Scientist: How does a small protein grip a surface where acidic side chains crowd around a modest nonpolar patch? That is the problem posed by a helix and its neighbouring loops on this PIN domain-containing protein from Bacillales.

The target sequence is: MSRKGKVFIDTNILFYASQYHIKDVFQWIESLYEEIYIHQMVLDELISSTARSKVESKLKEGQWILFDPDDEETLSDEQFAIYEGYLSDVKQAFVDLDEKKKSEGRRLKNTNDLGEMHSLAAAMLIGASIIFSNDYDVLEVIHDAQLCITLDETEESVLIDHDSLLDFCCYLVDSKLESKGPVKKFLKLFQGDKVIEFDTRINEKESTSKISE

The starting design, a 72-residue minibinder, is: MSRDRDYRRMIRYALRQMRREAVERMARGVIRMYYGLDPDDFSEEEQYELLVEFLLDVIERRRRARERRRRR

In silico complex, binder last:
């Protein structure tokens, strides 16, 4: 376990994990992340799929935690109101990103970001330090809007970390939770264009580690 | 009325526990997204009070939805 704190995992990550049969990617996720949350909206997006069955099993067994803002045992009315406040901030940040993209001549996505928006709002409410999502718009939104949490132990304000699929793969290898070959094979299947960057990051880390020893 | 004052007190207490920057950003987001207005047209105190009114409205709406479910 090398990624401390609470993580919200997005739909596309869970789909990729469910499609890979050579290694148990769900076990990789559990080995890397300390405390795993699934937003109810993300669970709802996993309709009639192998991914949904696997995630529901993890939730039932208590290994993963469901965040359901409509569950009054999860959130008091006061907490729900604060959550909705964070959601308004996040939604405005995505509107601002779309306006920025238009001014820069960049393409807009034709997919909605509701799962990510709600997961970000949930993260700000409960102090989750990581969003695991293969959507780089999330990274840009976090940076542009300075989306932060307050750490309970230190009371410091820190930016929410965005872990991409590439980051996840690099962290698995860096933490010695899995060897380079199997992880690279997984990455190549779902993001083949990131394999060169993966090799570069791993080789650079290995060289630095050998020097520091 | 009495309930309304209690919720306002609870909301203000919750906002006081948050970082000032986070409260300011939330207020601005609410003004833009919920009210459809420009936050720069309002003082910081006015922005804060608009946020409080939004949060109160959210609480009231959630309570009404809960009561409707229980009656069914």
């Amino acid at each position: 376990m090398s990624r401390k704190g609470k993580v919200f995992i997005d739909t596309n990550i869970l789909f990729y994990a469910s499609q890979y049969h050579i290694k148990d990617v769900f076990q990789w996720i559990e080995s890397l992340y300390e405390e795993i949350y699934i937003h109810q909206m993300v669970l709802d997006e996993l309709i009639s799929s192998t991914a949904r069955s696997k995630v529901e099993s993890k939730l039932k067994e208590g290994q993963w935690i469901l965040f359901d803002p409509d569950d009054e045992e999860t959130l008091s009315d006061e907490q729900f109101a604060i959550y909705e406040g964070y959601l308004s901030d996040v939604k405005q940040a995505f509107v601002d990103l779309d306006e920025k993209k238009k001014s820069e001549g960049r393409r807009l996505k034709n997919t909605n970001d509701l799962g990510e928006m709600h997961s970000l709002a949930a993260a700000m409410l409960i102090g989750a330090s990581i969003i695991f999502s293969n959507d780089y718009d999330v990274l840009e939104v976090i940076h542009d809007a300075q989306l932060c949490i307050t750490l309970d132990e230190t009371e410091e304000s820190v930016l929410i970390d965005h872990d991409s699929l590439l980051d996840f793969c690099c962290y698995l290898v860096d933490s010695k939770l899995e060897s380079k070959g199997p992880v690279k094979k997984f990455l190549k299947l779902f993001q083949g264009d990131k394999v060169i960057e993966f090799d570069t990051r791993i080789n650079e880390k290995e060289s630095t580690s050998k020097i520091s020893e | 009325m009495s309930r309304d004052r209690d919720y306002r007190r609870m909301i203000r207490y919750a906002l006081r526990q948050m970082r000032r920057e986070a409260v300011e950003r939330m207020a601005r987001g609410v003004i833009r997204m919920y009210y459809g207005l420009d936050p720069d047209d309002f003082s910081e105190e006015e922005q804060y009070e608009l946020l409080v009114e939004f949060l109160l409205d959210v609480i009231e709406r959630r309570r009404r939805a809960r009561e409707r479910r229980r009656r069914r």

Colleague: However plausible they seem, the structures and binding effects here are all computed, not measured.

Scientist: Take R25K/L55I/R62E. Binder R25 forms a salt bridge with target D89, and L55 rests on target A81 and I82. Binder R62 pairs with target D77 and hydrogen-bonds to the backbone of target P69, L75 and S76. Can this variant out-bind its parent, the starting design?

Colleague: No, it is predicted to fall far short, with no reliable bound arrangement. Glutamate cannot donate those hydrogen bonds and probably repels target D77, though the other swaps may contribute.

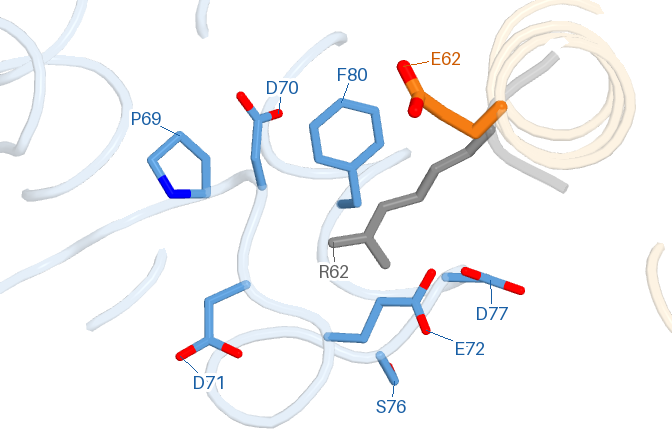
R62E is overlaid on the parent's pose, with the old side chain gray, the new one orange and target residues, including E72 and D77, blue. Dashes in these pictures mark polar contacts in a single prediction; the discussion ignores those that don't recur across predictions.

Scientist: R25H/R62D/R63L replaces the same two arginines, plus binder R63, which only grazes target D77. Does it improve binding, or is it a liability?

Colleague: It's a severe predicted liability, and no convincing complex emerges. Aspartate brings negative charge to an acidic site, while a mostly neutral histidine is probably a poor partner for target D89.

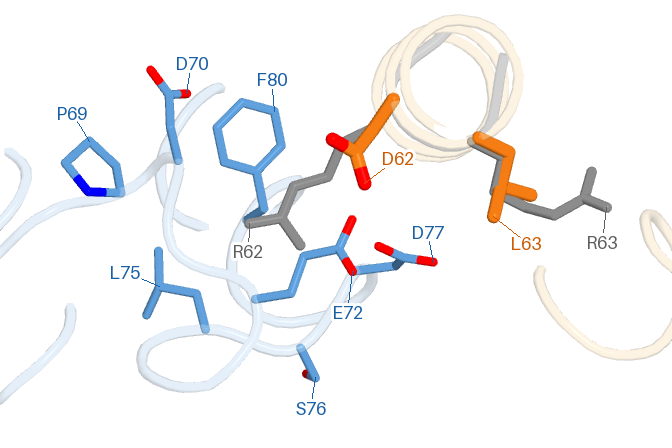
R62D and R63L are overlaid on the parent's pose near target E72, D77 and F80.

Scientist: Binder M26 lies against target G85 and Y86, G29 skims target S88, D89 and Q92, and L55 meets target A81 and I82. Which direction does affinity move with M26T/G29F/L55M?

Colleague: Steeply downward in the prediction, leaving the binder's placement uncertain. Phenylalanine may not fit where glycine sits, and threonine lacks methionine's reach, but these effects cannot be separated.

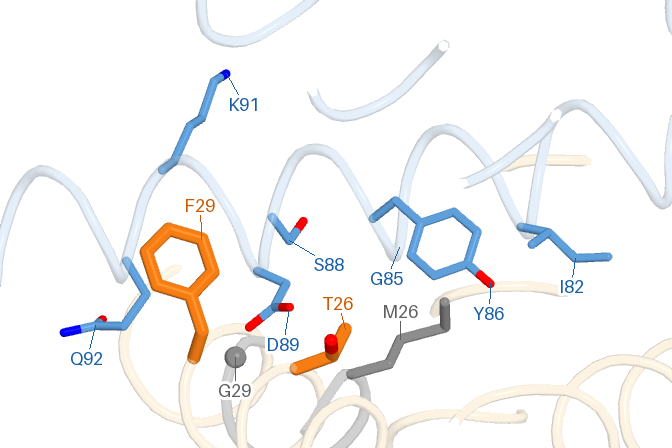
M26T and G29F appear beside target G85, Y86, S88 and Q92.

Scientist: Besides pairing with target D89, binder R25 hydrogen-bonds to the backbone of target A145. Binder V30 brushes target G85 and S88. Does R25A/V30I impair binding?

Colleague: Yes, modelled binding is impaired. Binder A25 hardly reaches target D89, and I30 only skims target S88. Binder R32 also loses target Q92, and F54 loses target E84. Removing the arginine's polar contacts is the likeliest cause.

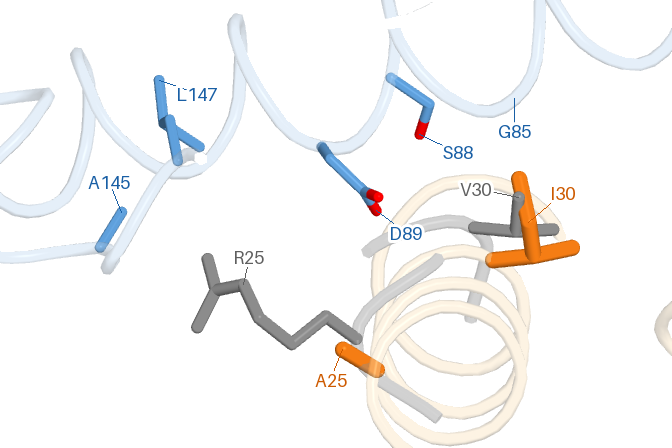
R25A and V30I appear with target S88, D89 and A145.

Scientist: L55F/R62V changes the leucine on target A81 and I82 and the arginine lying against target E72, D77 and F80. Can this variant out-bind the parent?

Colleague: No, its computed binding falls far short, without a dependable pose. Valine adds no negative charge, so simply losing arginine's contacts may be costly, though the larger ring at binder position 55 could also interfere.

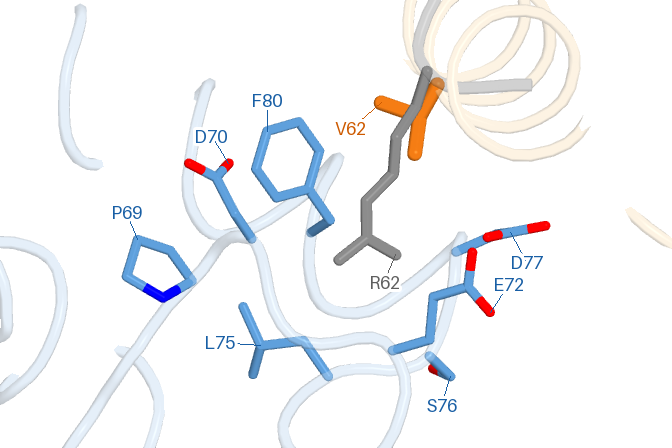
R62V is shown among target E72, D77 and F80.

Scientist: Binder A14 touches target I82, M26 covers target G85 and Y86, and R62 holds the loop before target D77. Is A14H/M26Y/R62N an improvement or a liability?

Colleague: A major liability, by prediction, with no settled docking. Asparagine can donate hydrogen bonds, but is probably too short to replace arginine and has no charge. The two new rings may add crowding.

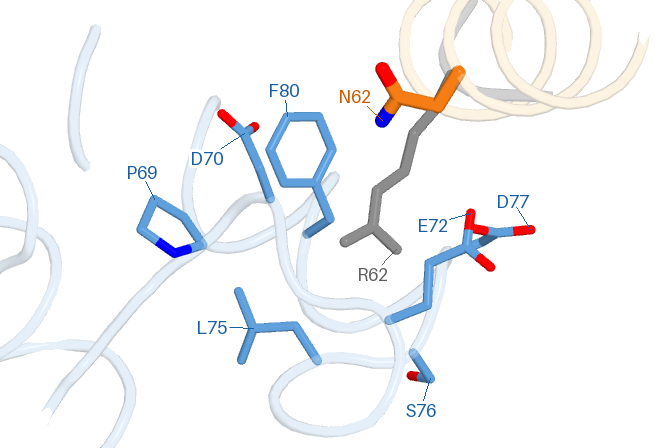
R62N is overlaid on the parent's pose near target P69, L75, S76 and D77.

Scientist: Binder F54 leans on target E84, while R66 forms salt bridges with target E72 and D77. Which way does affinity go with F54D/R66T?

Colleague: Predicted affinity drops sharply, and the complex is too uncertain to read. Threonine cannot keep those salt bridges, and aspartate might repel target E84 or unsettle the binder's own fold.

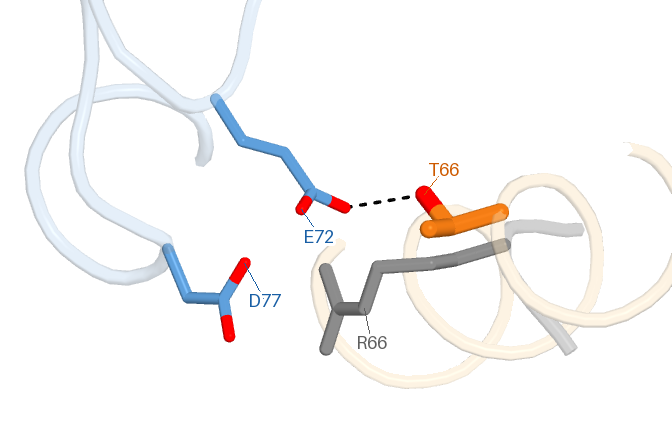
R66T is drawn with target E72 and D77.

Scientist: Binder M10 contacts target E78, and L55 spans target A81 and I82. Does M10I/L55A impair binding?

Colleague: No, predicted binding is left about intact, and the parent stays. Binder I10 still meets target E78, while A55 scarcely touches target A81. Elsewhere, binder Y7 gains a hydrogen bond to target D77, and binder L15 and F54 settle against target I82 and G85, respectively. Those gains may offset the lost packing.

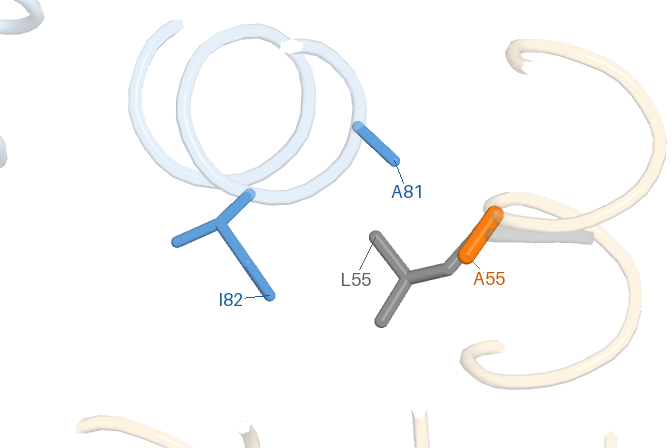
L55A is shown opposite target A81 and I82.

Scientist: R25A/R62P removes the arginines paired with target D89 and D77. Can that variant out-bind the parent?

Colleague: No, it is expected to fall well short, and no trustworthy pose appears. Neither replacement can form a salt bridge, and proline probably distorts the binder's third helix too.

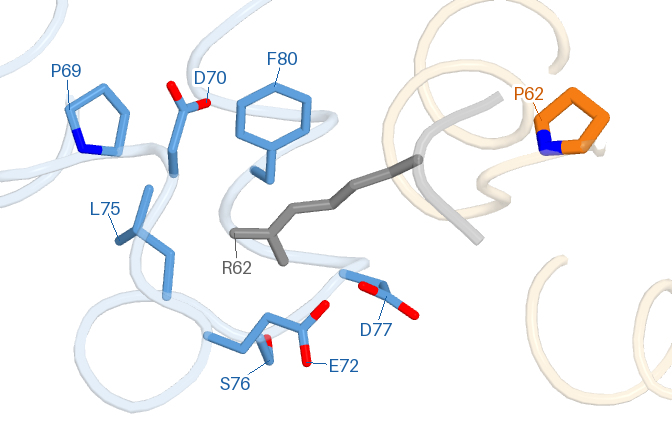
R62P is overlaid on the parent's pose beside target S76, D77 and F80.

Scientist: Binder R32 rests against target Q92, and I59 against target D77 and A81. Does R32T/I59N help binding, or is it a liability?

Colleague: It's a predicted liability. Binder T32 keeps contact with target Q92, and N59 with target D77, but its contact with target A81 is gone. A polar amide may be a poor match for that alanine's methyl group.

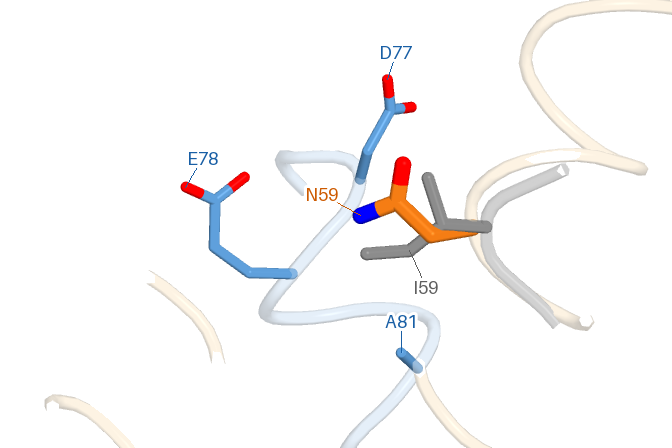
I59N appears near target D77, E78 and A81.

Scientist: R32H/R62L/R63K alters the arginine on target Q92, the one bonded to the target's loop backbone, and the one grazing target D77. Where does affinity move?

Colleague: Far downward, as computed, with no clear binding mode. Leucine might pack against target F80, but offers neither charge nor side-chain hydrogen bonds. Every variant lacking binder R62 so far fares similarly, which implicates it, although it never changes alone.

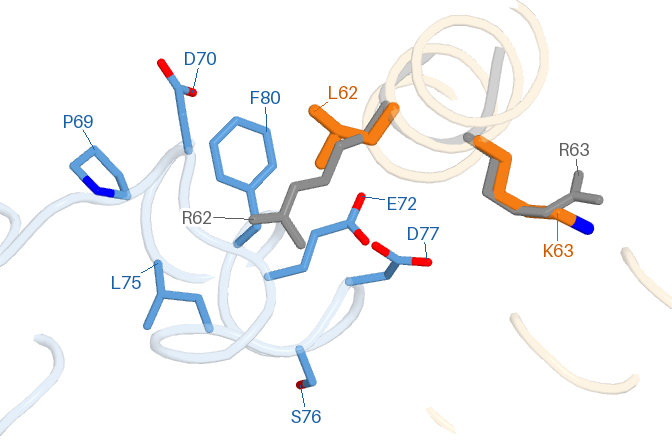
R62L and R63K are overlaid on the parent's pose near target E72, D77 and F80.

Scientist: Binder L15 only brushes target I82 in the parent, and R32 lies on target Q92. Does L15M/R32A impair binding?

Colleague: No, modelled binding is essentially unchanged, so neither swap is kept. Binder M15 makes no consistent target contact, and A32 hardly reaches target Q92. This suggests that arginine is dispensable at that position.

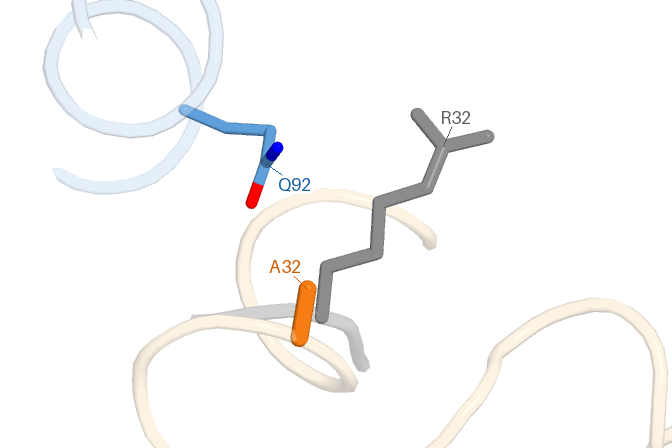
R32A is shown beside target Q92.

Scientist: Binder M10 sits on target E78, A14 on target I82, and I59 on target D77 and A81. Can the M10R/A14M/I59A variant out-bind the parent?

Colleague: Yes, it is predicted to, and it becomes the new parent. Binder R10 lies against target E78, M14 reaches across target E78, Q79 and I82, and A59 retains only target D77. Binder Y7 now touches and hydrogen-bonds to target D77, while I11 meets target E78. Wider coverage by the first helix and a better charge match plausibly help, but no single swap can take the credit.

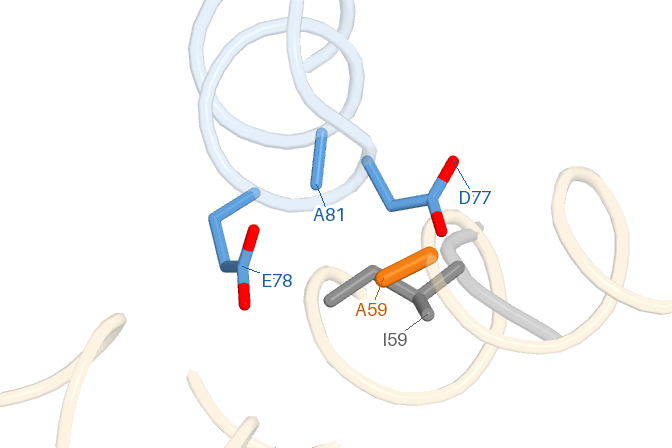
I59A is drawn with target D77, E78 and A81.

Scientist: In this parent, binder M18 sits in a loop against target I82 and Y86, and G29 skims target S88 and Q92. Does M18I/G29A improve binding, or is it a liability?

Colleague: It improves predicted binding, and both swaps carry forward. Binder I18 keeps the same partners, while A29 now nestles against target S88 and Q92, although binder R32 loses its contact with Q92. The added methyl may fill a small gap and steady the second helix, and isoleucine may contribute too.

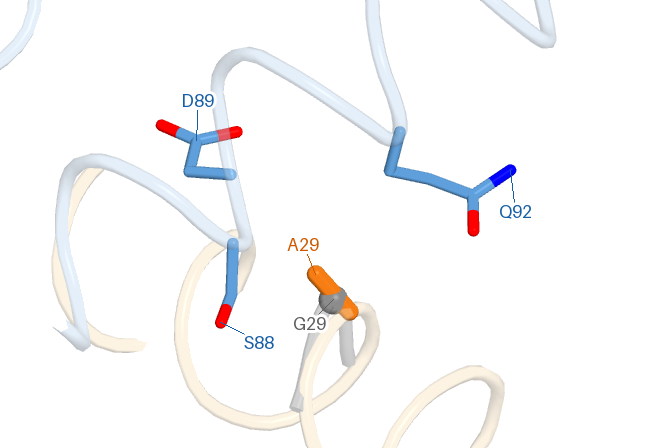
G29A appears with target S88, D89 and Q92.

Scientist: Binder Y7 now hydrogen-bonds to target D77 and touches target E78, L15 rests on target I82, and R25 still holds target D89 and A145. Which direction does affinity move with Y7F/L15G/R25E?

Colleague: Strongly downward in the prediction, so the parent stands. Neither F7 nor G15 keeps a steady target contact, and binder E25 puts negative charge beside target D89. Binder A29 gains contact with D89, but repulsion, the missing hydroxyl and lost packing probably outweigh that.

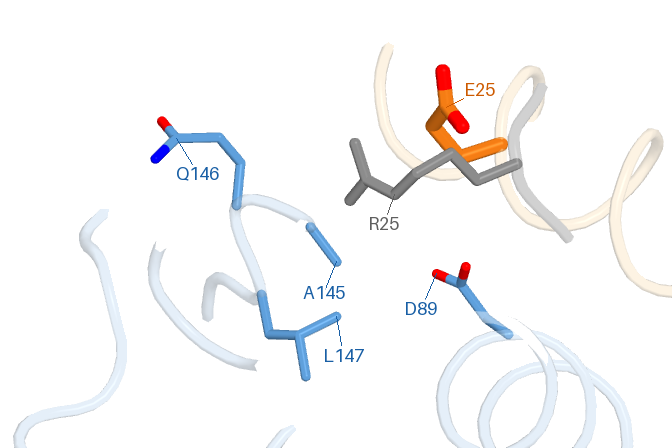
R25E is shown near target D89, A145 and Q146.

Scientist: Which design comes out best overall?

Colleague: The one carrying M10R/A14M/M18I/G29A/I59A. It is predicted to bind far better than the start, with a confidently modelled interface.

Its sequence is: MSRDRDYRRRIRYMLRQIRREAVERMARAVIRMYYGLDPDDFSEEEQYELLVEFLLDVAERRRRARERRRRR

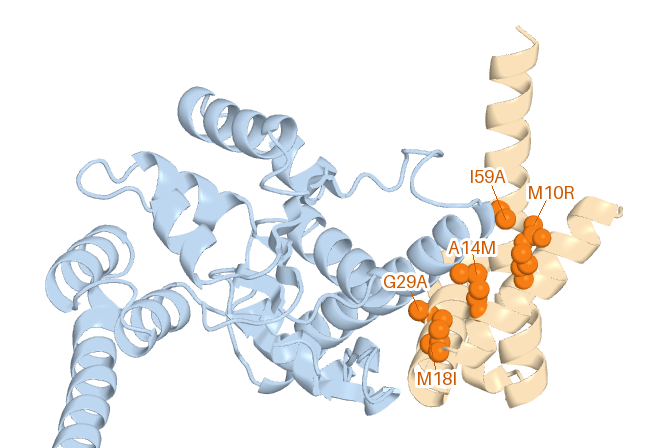
The whole final complex shows the target in pale blue and the binder in pale orange, with side chains that differ from the start as orange spheres.

Scientist: So what does this target want from a binder?

Colleague: The predictions favor arginines facing its acids. Binder R62 pairs with target D77 and R25 with target D89, and both also hydrogen-bond to the target's backbone. Binder R66 and R69 add salt bridges around target E72, and R10 pairs with target E78.

Between them, the predictions favor nonpolar packing: binder M14, L15, I18 and M26 around target I82 and Y86, and V58 on target F80 and A81. Binder A29 and M33 cover target S88 and Q92, while Y7 hydrogen-bonds to target D77. Binder positions 32, 55 and 59 appear to tolerate alanine.

Because the swaps come in groups, the cautions are inferences: avoid acidic or shorter replacements for binder R25, R62 and R66, a bulky ring at position 29, and proline within the contacting helices.